Biochemist: The target is a polymerase beta nucleotidyltransferase domain-containing protein from unclassified Spirochaetota, possibly just one domain of it: MITKNEIKQKLREHSPLLKQYHVRRIGIFGSFVNGMQNEKSDIDLLVDFSDTITLFDYVHLADSITSFMNKNVDLIDVDGIRPVIKDHILNEVEWIEGL

The starting binder is a nanobody: QVQLQESGGGLVQAGGSLTLSCAVSGLTVSTHAMGWFRQAPGKEREFVAAIARLLGATYYTDSVKGRFTISRDNAKNTVFLQMNSLKPEDTAVYYCAANPGGNVALVIKGSPDNYWGQGTQVTVSS

Predicted complex (target, then binder):
Amino acid sequence: MITKNEIKQKLREHSPLLKQYHVRRIGIFGSFVNGMQNEKSDIDLLVDFSDTITLFDYVHLADSITSFMNKNVDLIDVDGIRPVIKDHILNEVEWIEGL
Amino acid sequence: QVQLQESGGGLVQAGGSLTLSCAVSGLTVSTHAMGWFRQAPGKEREFVAAIARLLGATYYTDSVKGRFTISRDNAKNTVFLQMNSLKPEDTAVYYCAANPGGNVALVIKGSPDNYWGQGTQVTVSS
């Protein structure tokens, strides 16, 4: 079963891809942060973009991350989060350092 | 068995509003990515809106941003599309979609593994 640290390492290894898609920062939240993951759990990622990207590019990015993780990834755009919960979520996410 | 049943379509004048509903059975709307697509005569089905299972994050095609709102009612296991400021070019059959894996990107791209409803006709007259 993939670990939180392995997820972080794979994201750092693919930093050029993330930068190609204007990712300013990406973080882990959900079951992999609180240790409640099982082998069927999706990897929950929160992404913050430095520039506008198309829905096509967004889908391509999600597919690319799924490919190098070899596990389903649920990629959530920070700007799509309802404002009422946004600050709470941003305080809980583990942002990836060294991108 | 998963079933998606759209309702709420009809004829409306330009500038008007409609609310589409998608009643879902066989899966839980709060734990799956849900979306709406539309297909005008002679055109390919196109993405309209999606709501992720996580955090209620929403996504819209550019032509409907600011006019359409996707939402869900978990107690009723129902997804909605509120359509405001309707234009003749919004005329289409609207389809509800669900991804069994819960991944919103798969809904957005129209994955062949999505479940689809029967569609509801929306006609916007000038």

Where do they meet?

Structural biologist: The nanobody's CDR2 covers the target's acidic cluster of Asp42, Asp44 and Asp74 and a hydrophobic patch around Phe29, Ile81 and Ile89. CDR3 reaches the target helix bearing Val59 and Asp63. Numbering is sequential along each chain, without an antibody scheme. All structures and outcomes here are computed rather than measured.

Biochemist: What does the first round, Gly56→Ala with Ala105→Glu, do?

Structural biologist: Gly56 in CDR2 grazes target Gly80 and Arg82, and Ala105 in CDR3 grazes target Val59 and Ala62. Predicted binding is much weaker, and no reliable binding mode emerges. Glutamate may suit that nonpolar spot poorly, but either substitution could be responsible.

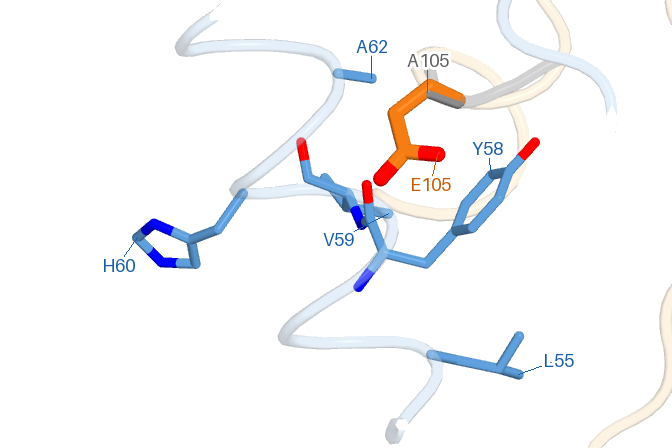
Ala105→Glu is overlaid on the earlier pose near target Val59 and Ala62, with the old side chain gray, the new one orange and target residues blue. Dashes in these pictures mark polar contacts in a single prediction; some don't hold up in repeat predictions, and the text doesn't count them.

Biochemist: What about Asn103→Phe in CDR3?

Structural biologist: Asn103 hydrogen-bonds to the backbone of target Val73. Predicted affinity falls sharply, leaving the nanobody's placement uncertain. A phenyl ring cannot make that bond and may also be too bulky.

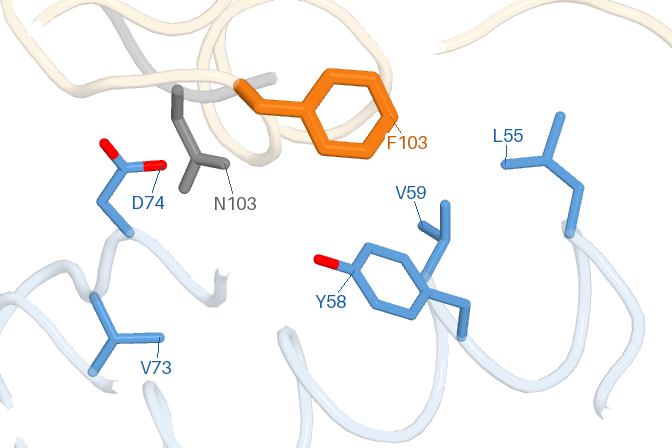
Asn103→Phe is shown with target Tyr58, Val73 and Asp74.

Biochemist: And Leu54→Phe together with Lys109→Arg?

Structural biologist: Leu54 in CDR2 rests against target Phe29, Asp44, Asp74 and Ile76. Lys109 in CDR3 touches target Val59 and forms a salt bridge with Asp63. The pair is computed to be unfavorable. Arg109 keeps both interactions while Phe54 finds no lasting partner, so the ring is the likelier cause.

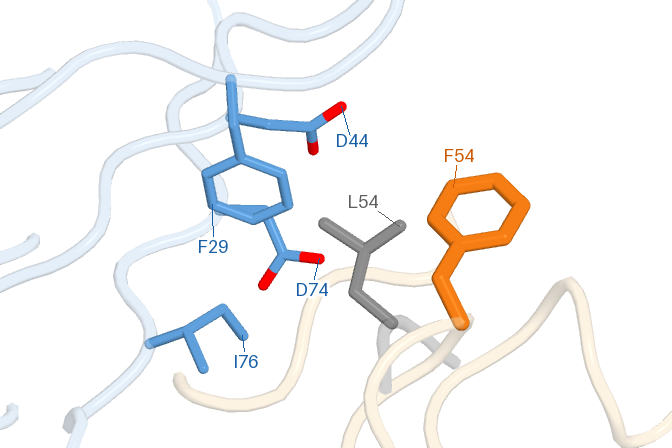
Leu54→Phe is shown among target Phe29, Asp44, Asp74 and Ile76.

Biochemist: How does Arg53→Leu fare?

Structural biologist: This CDR2 arginine forms salt bridges with target Asp42, Asp44 and Asp74. With leucine, predicted binding is far weaker and no convincing complex forms, probably because the acidic cluster loses its positive partner.

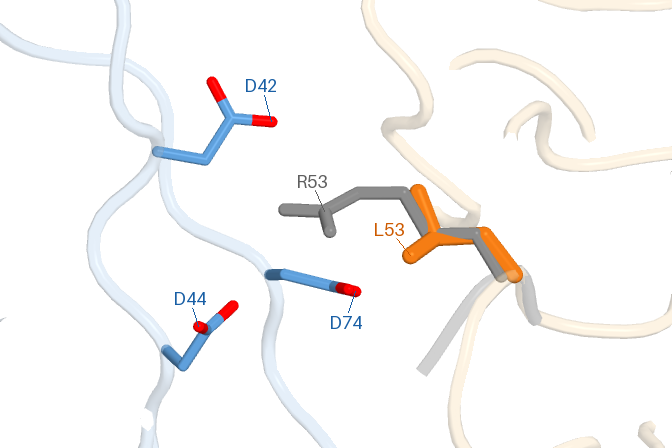
Arg53→Leu appears beside target Asp42, Asp44 and Asp74.

Biochemist: What happens with Ile108→Pro?

Structural biologist: Ile108, in CDR3, leans on target Val59. The substitution is computed to be highly unfavorable, with no dependable pose. Proline may distort the loop as well as disturb that hydrophobic contact.

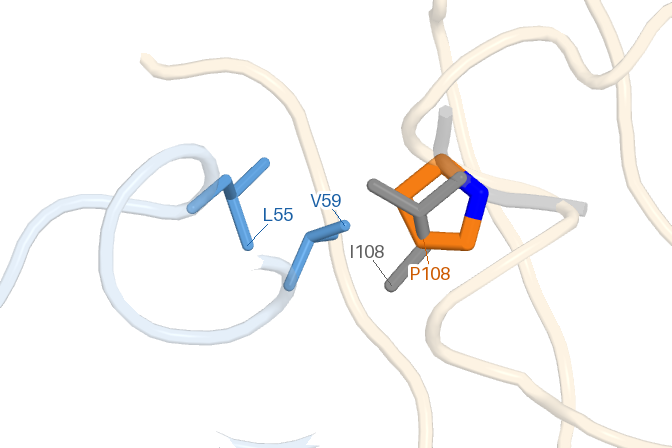
Ile108→Pro is overlaid on the earlier pose near target Leu55 and Val59.

Biochemist: And Arg53→Leu combined with Ile108→Val?

Structural biologist: The original residues meet the target's acidic cluster and Val59, respectively. Predicted affinity falls steeply, and the binding geometry is unresolved. Arg53→Leu does that by itself, so this says little about valine.

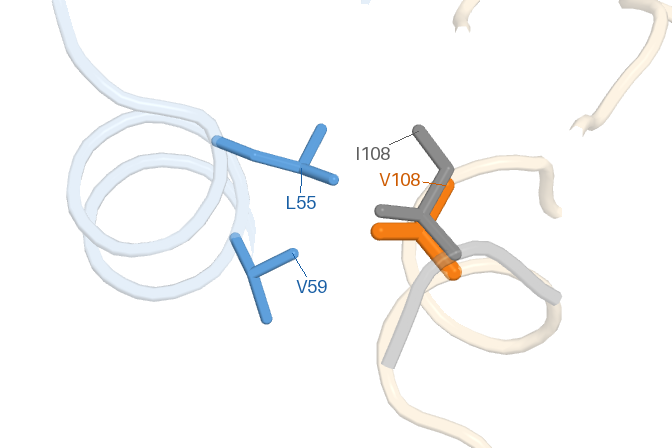
Ile108→Val is shown with target Leu55 and Val59.

Biochemist: What does Tyr59→Asp do in CDR2?

Structural biologist: Tyr59 lies against target Leu55 and Tyr58, hydrogen-bonding to that tyrosine and to the backbone of target Asp77. Predicted binding becomes much weaker, without a trustworthy pose. A short, charged side chain probably suits this hydrophobic surface poorly.

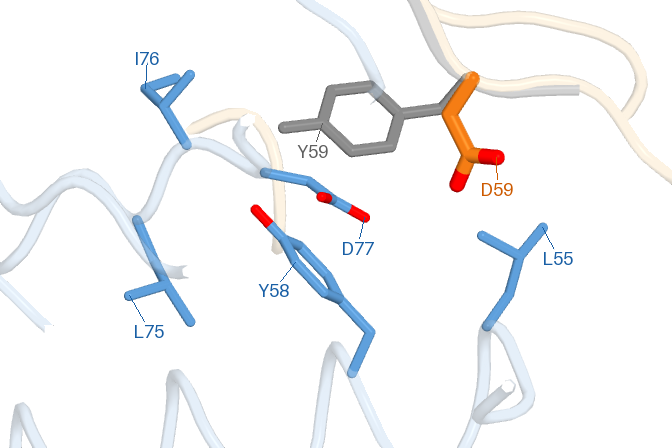
Tyr59→Asp is overlaid on the earlier pose near target Leu55, Tyr58 and Asp77.

Biochemist: How about Leu54→Thr?

Structural biologist: The leucine touches target Phe29, Asp44, Asp74 and Ile76. Predicted affinity is about unchanged, so the starting design stays. Threonine still meets target Phe29 and Ile76 and hydrogen-bonds to Asp74, which may offset its smaller hydrophobic surface.

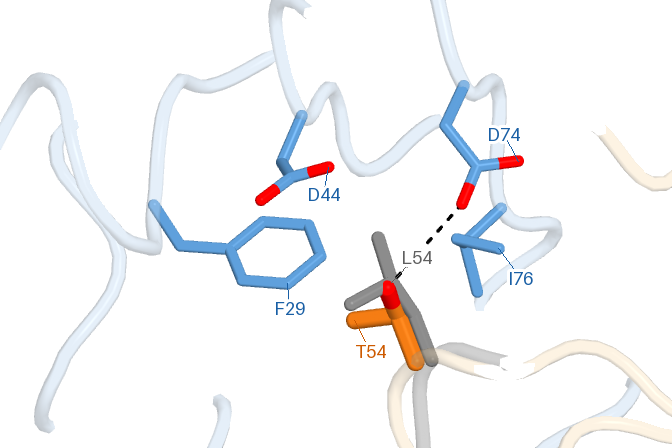
Leu54→Thr appears with target Phe29, Asp44, Asp74 and Ile76.

Biochemist: And Gly102→Ser in CDR3?

Structural biologist: Gly102 only brushes target Asp74. Predicted binding is stronger, making this the best design so far. Serine also only brushes that aspartate, and binder Leu54 loses its contact with it, so these contacts don't explain the gain.

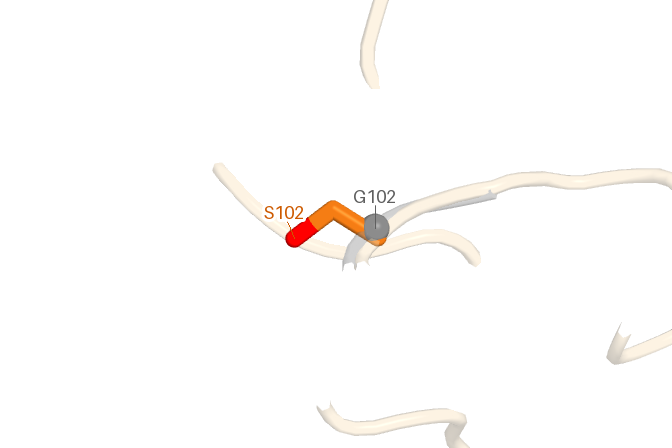
Gly102→Ser is shown with no target residue close enough to draw.

Biochemist: With Ser102 carried forward, what does Asn99→Gln do?

Structural biologist: Asn99, in CDR3, has no consistent contact with the target. Predicted affinity falls a long way, and the nanobody cannot be placed reliably. The interface offers no explanation, though asparagine might support the loop's shape.

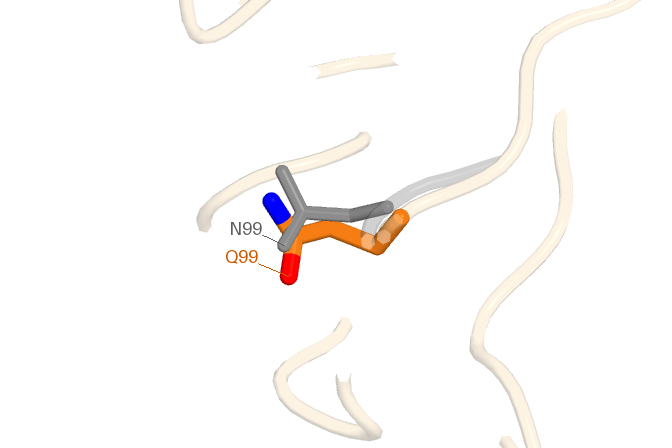
Asn99→Gln is shown without any nearby target residue.

Biochemist: What about Val104→Ile in the same loop?

Structural biologist: Val104 lightly touches target Asp74, Leu75 and Ile76. Isoleucine is computed to be strongly unfavorable and yields no well-defined complex. Perhaps there is no room for an extra carbon beside that strand.

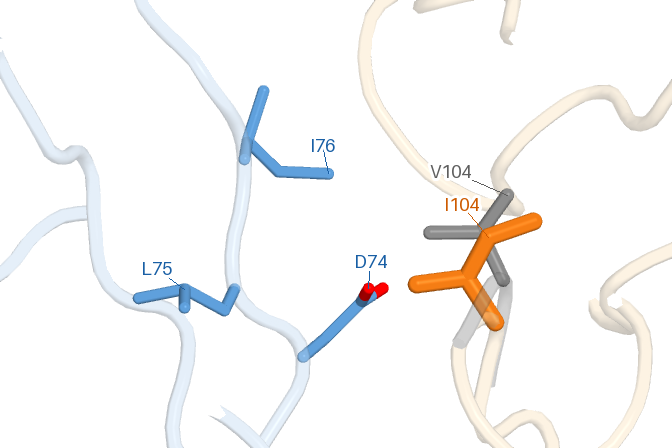
Val104→Ile appears beside target Asp74, Leu75 and Ile76.

Biochemist: And Thr31→Asp in CDR1?

Structural biologist: Thr31 has no regular partner on the target. Predicted binding stays about the same, and threonine is retained. Aspartate finds no partner either, which likely explains the indifference.

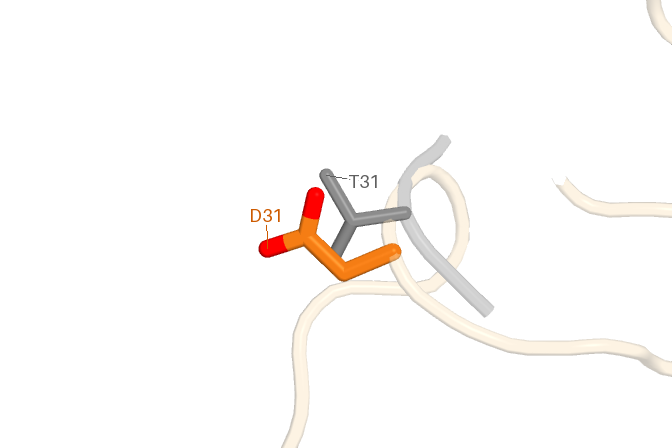
Thr31→Asp is shown with no target residue in drawing range.

Biochemist: What comes of Leu55→Phe with Gly56→Asp?

Structural biologist: In CDR2, binder Leu55 nestles against target Phe29, Ile81 and Ile89, while Gly56 skims target Gly80. Predicted affinity rises, and both substitutions join Ser102 in the best design so far. Phe55 keeps those contacts and also reaches target Leu46, whereas Asp56 still only skims the surface. Fuller coverage of the hydrophobic patch is plausible, but this round doesn't separate the two changes.

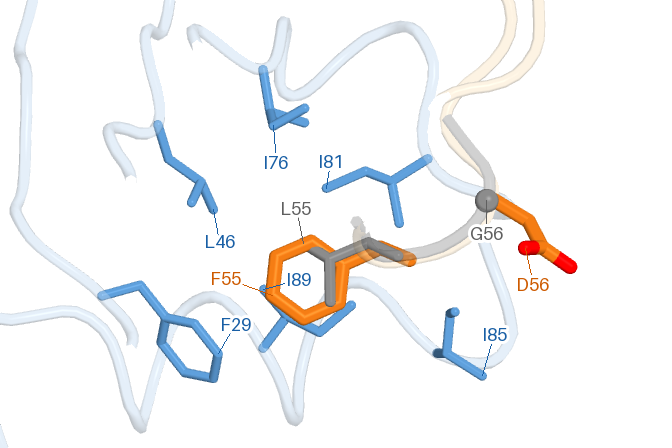
Leu55→Phe and Gly56→Asp are shown with target Phe29, Leu46, Ile81 and Ile89.

Biochemist: How does Lys109→Ile compare with that design?

Structural biologist: The lysine lies along target Val59 and pairs with Asp63. Predicted binding is weaker. Isoleucine keeps the hydrophobic contact but loses the salt bridge, suggesting that the charge matters. Hydrogen bonds from binder Ser102 to target Asp42 and from the binder's Val104 backbone to target Asp74 also disappear.

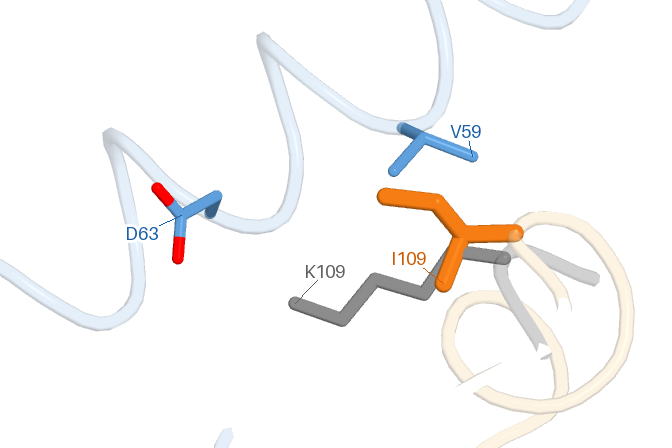
Lys109→Ile appears next to target Val59 and Asp63.

Biochemist: And Leu54→Tyr with Phe55→Leu?

Structural biologist: Leu54 now contacts target Asp44 and Ile76, and Phe55 covers target Phe29, Leu46, Ile81 and Ile89. This combination is computed to be very unfavorable. Tyr54 meets target Phe29 and Asp44 but not Ile76, binder Leu55 falls short of target Leu46, and binder Val104 loses its backbone hydrogen bond. The ring may fit poorly at 54 and be missed at 55.

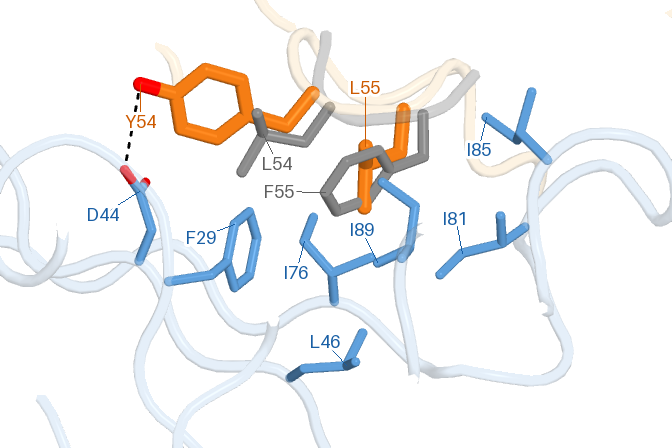
Leu54→Tyr and Phe55→Leu are shown with target Phe29, Asp44, Leu46 and Ile76.

Biochemist: What about Leu54→Phe with Phe55→Ile?

Structural biologist: Again, Leu54 starts against target Asp44 and Ile76, and Phe55 on the hydrophobic patch. Predicted affinity falls greatly. Phe54 makes no stable contact, Ile55 shifts to target Ile76, Ile85 and Ile89, and binder Asp56 picks up target Arg82. Every variant with a ring at 54 has fared worse, suggesting limited room, although each carries another substitution.

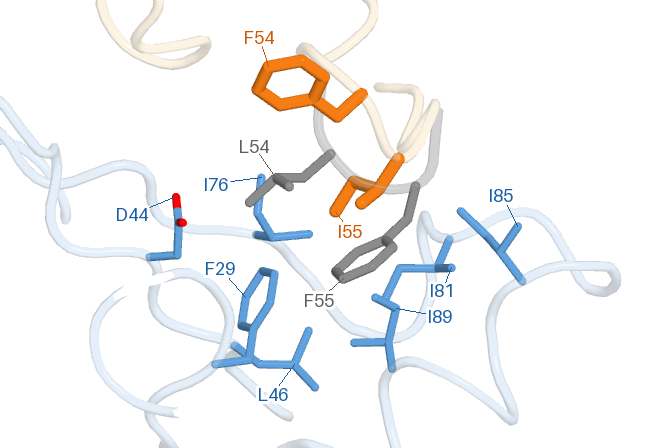
Leu54→Phe and Phe55→Ile appear with target Phe29, Ile76, Ile85 and Ile89.

Biochemist: What does Arg53→Asn with Leu54→Ile give?

Structural biologist: Here Arg53 forms salt bridges with target Asp44 and Asp74, and Leu54 touches target Asp44 and Ile76. Predicted binding is far weaker. Asn53 holds on to nothing in the target, while Ile54 meets target Phe29, Asp74 and Ile76. Binder Ser102 gains a hydrogen bond to target Asp74 as binder Val104 loses its own, and binder Phe55 leaves target Leu46. Losing the positive charge is the likeliest cause, given Arg53→Leu.

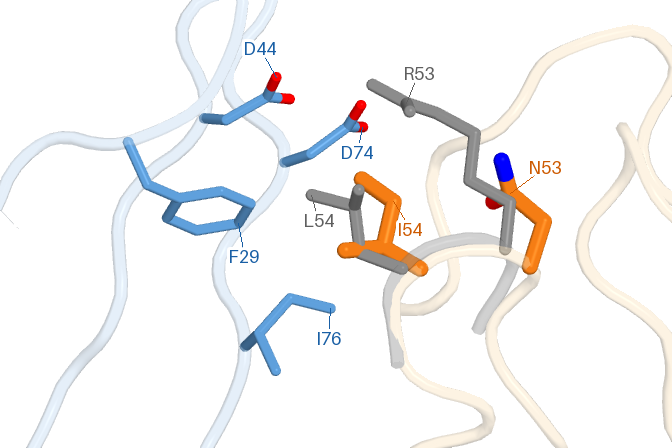
Arg53→Asn and Leu54→Ile are shown with target Phe29, Asp44, Asp74 and Ile76.

Biochemist: And Tyr59→Ile?

Structural biologist: Tyr59 now rests on target Leu55, Tyr58 and Asp77, with hydrogen bonds to the target's Tyr58 and its backbone at Leu75 and Asp77. The substitution is computed to be favorable and is kept. Ile59 touches only target Tyr58. Elsewhere, binder Arg53 regains its salt bridge to target Asp42, and binder Asn103 and Ile108 settle against target Asp74 and Tyr58, respectively. Binder Ala57 loses contact with target Gly80, and binder Ser102 its hydrogen bond to target Asp42. Taken with Tyr59→Asp, this suggests that hydrophobic character matters more here than hydrogen bonding, and a smaller side chain may let the loops seat better.

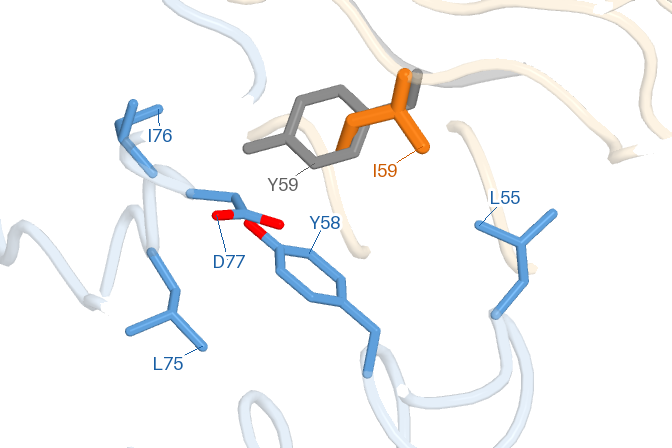
Tyr59→Ile is shown with target Leu55, Tyr58, Leu75 and Asp77.

Biochemist: Which design is best overall?

Structural biologist: The one carrying Leu55→Phe, Gly56→Asp, Tyr59→Ile and Gly102→Ser. Its predicted binding is far stronger than the starting design's, and its interface is modelled with confidence. Its sequence is: QVQLQESGGGLVQAGGSLTLSCAVSGLTVSTHAMGWFRQAPGKEREFVAAIARLFDATIYTDSVKGRFTISRDNAKNTVFLQMNSLKPEDTAVYYCAANPGSNVALVIKGSPDNYWGQGTQVTVSS

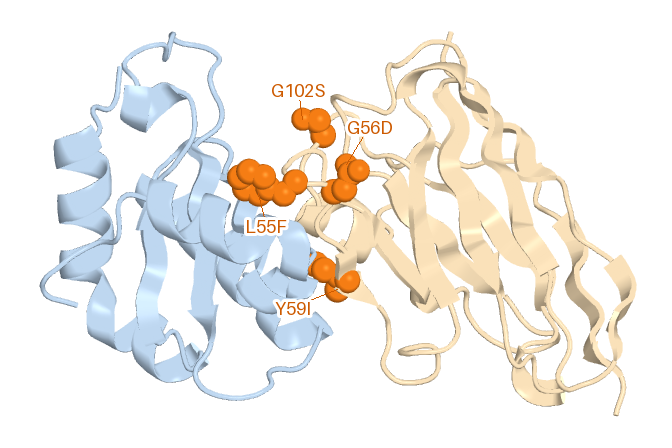
The whole final complex shows the target in pale blue and the binder in pale orange, with side chains that differ from the start as orange spheres.

Biochemist: So what does this target want from a binder?

Structural biologist: The predictions favor positive charges facing its aspartates, with Arg53 at the acidic cluster and Lys109 at target Asp63. They also favor hydrophobic side chains of suitable size: Phe55, accompanied by Asp56, on the patch around target Phe29 and Leu46, Ile59 on target Tyr58, and Ile108 on target Tyr58 and Val59. Binder position 54 accepts leucine or threonine, and serine is preferred to glycine at 102. Framework Phe47 covers target Leu55, while binder Thr58, Asn103 and Val104 supply hydrogen bonds to target Gly80, Val73 and Asp74, respectively.

In the binder, the predictions argue against removing either positive charge, and against aspartate at 59, phenylalanine at 103 or proline at 108. Rings at 54 and the pairing of Ala56 with Glu105 also look unfavorable, though only combined substitutions support that. Even conservative changes at Asn99 and Val104 are computed to be costly, so a CDR3 side chain that hardly meets the target is not necessarily free to vary.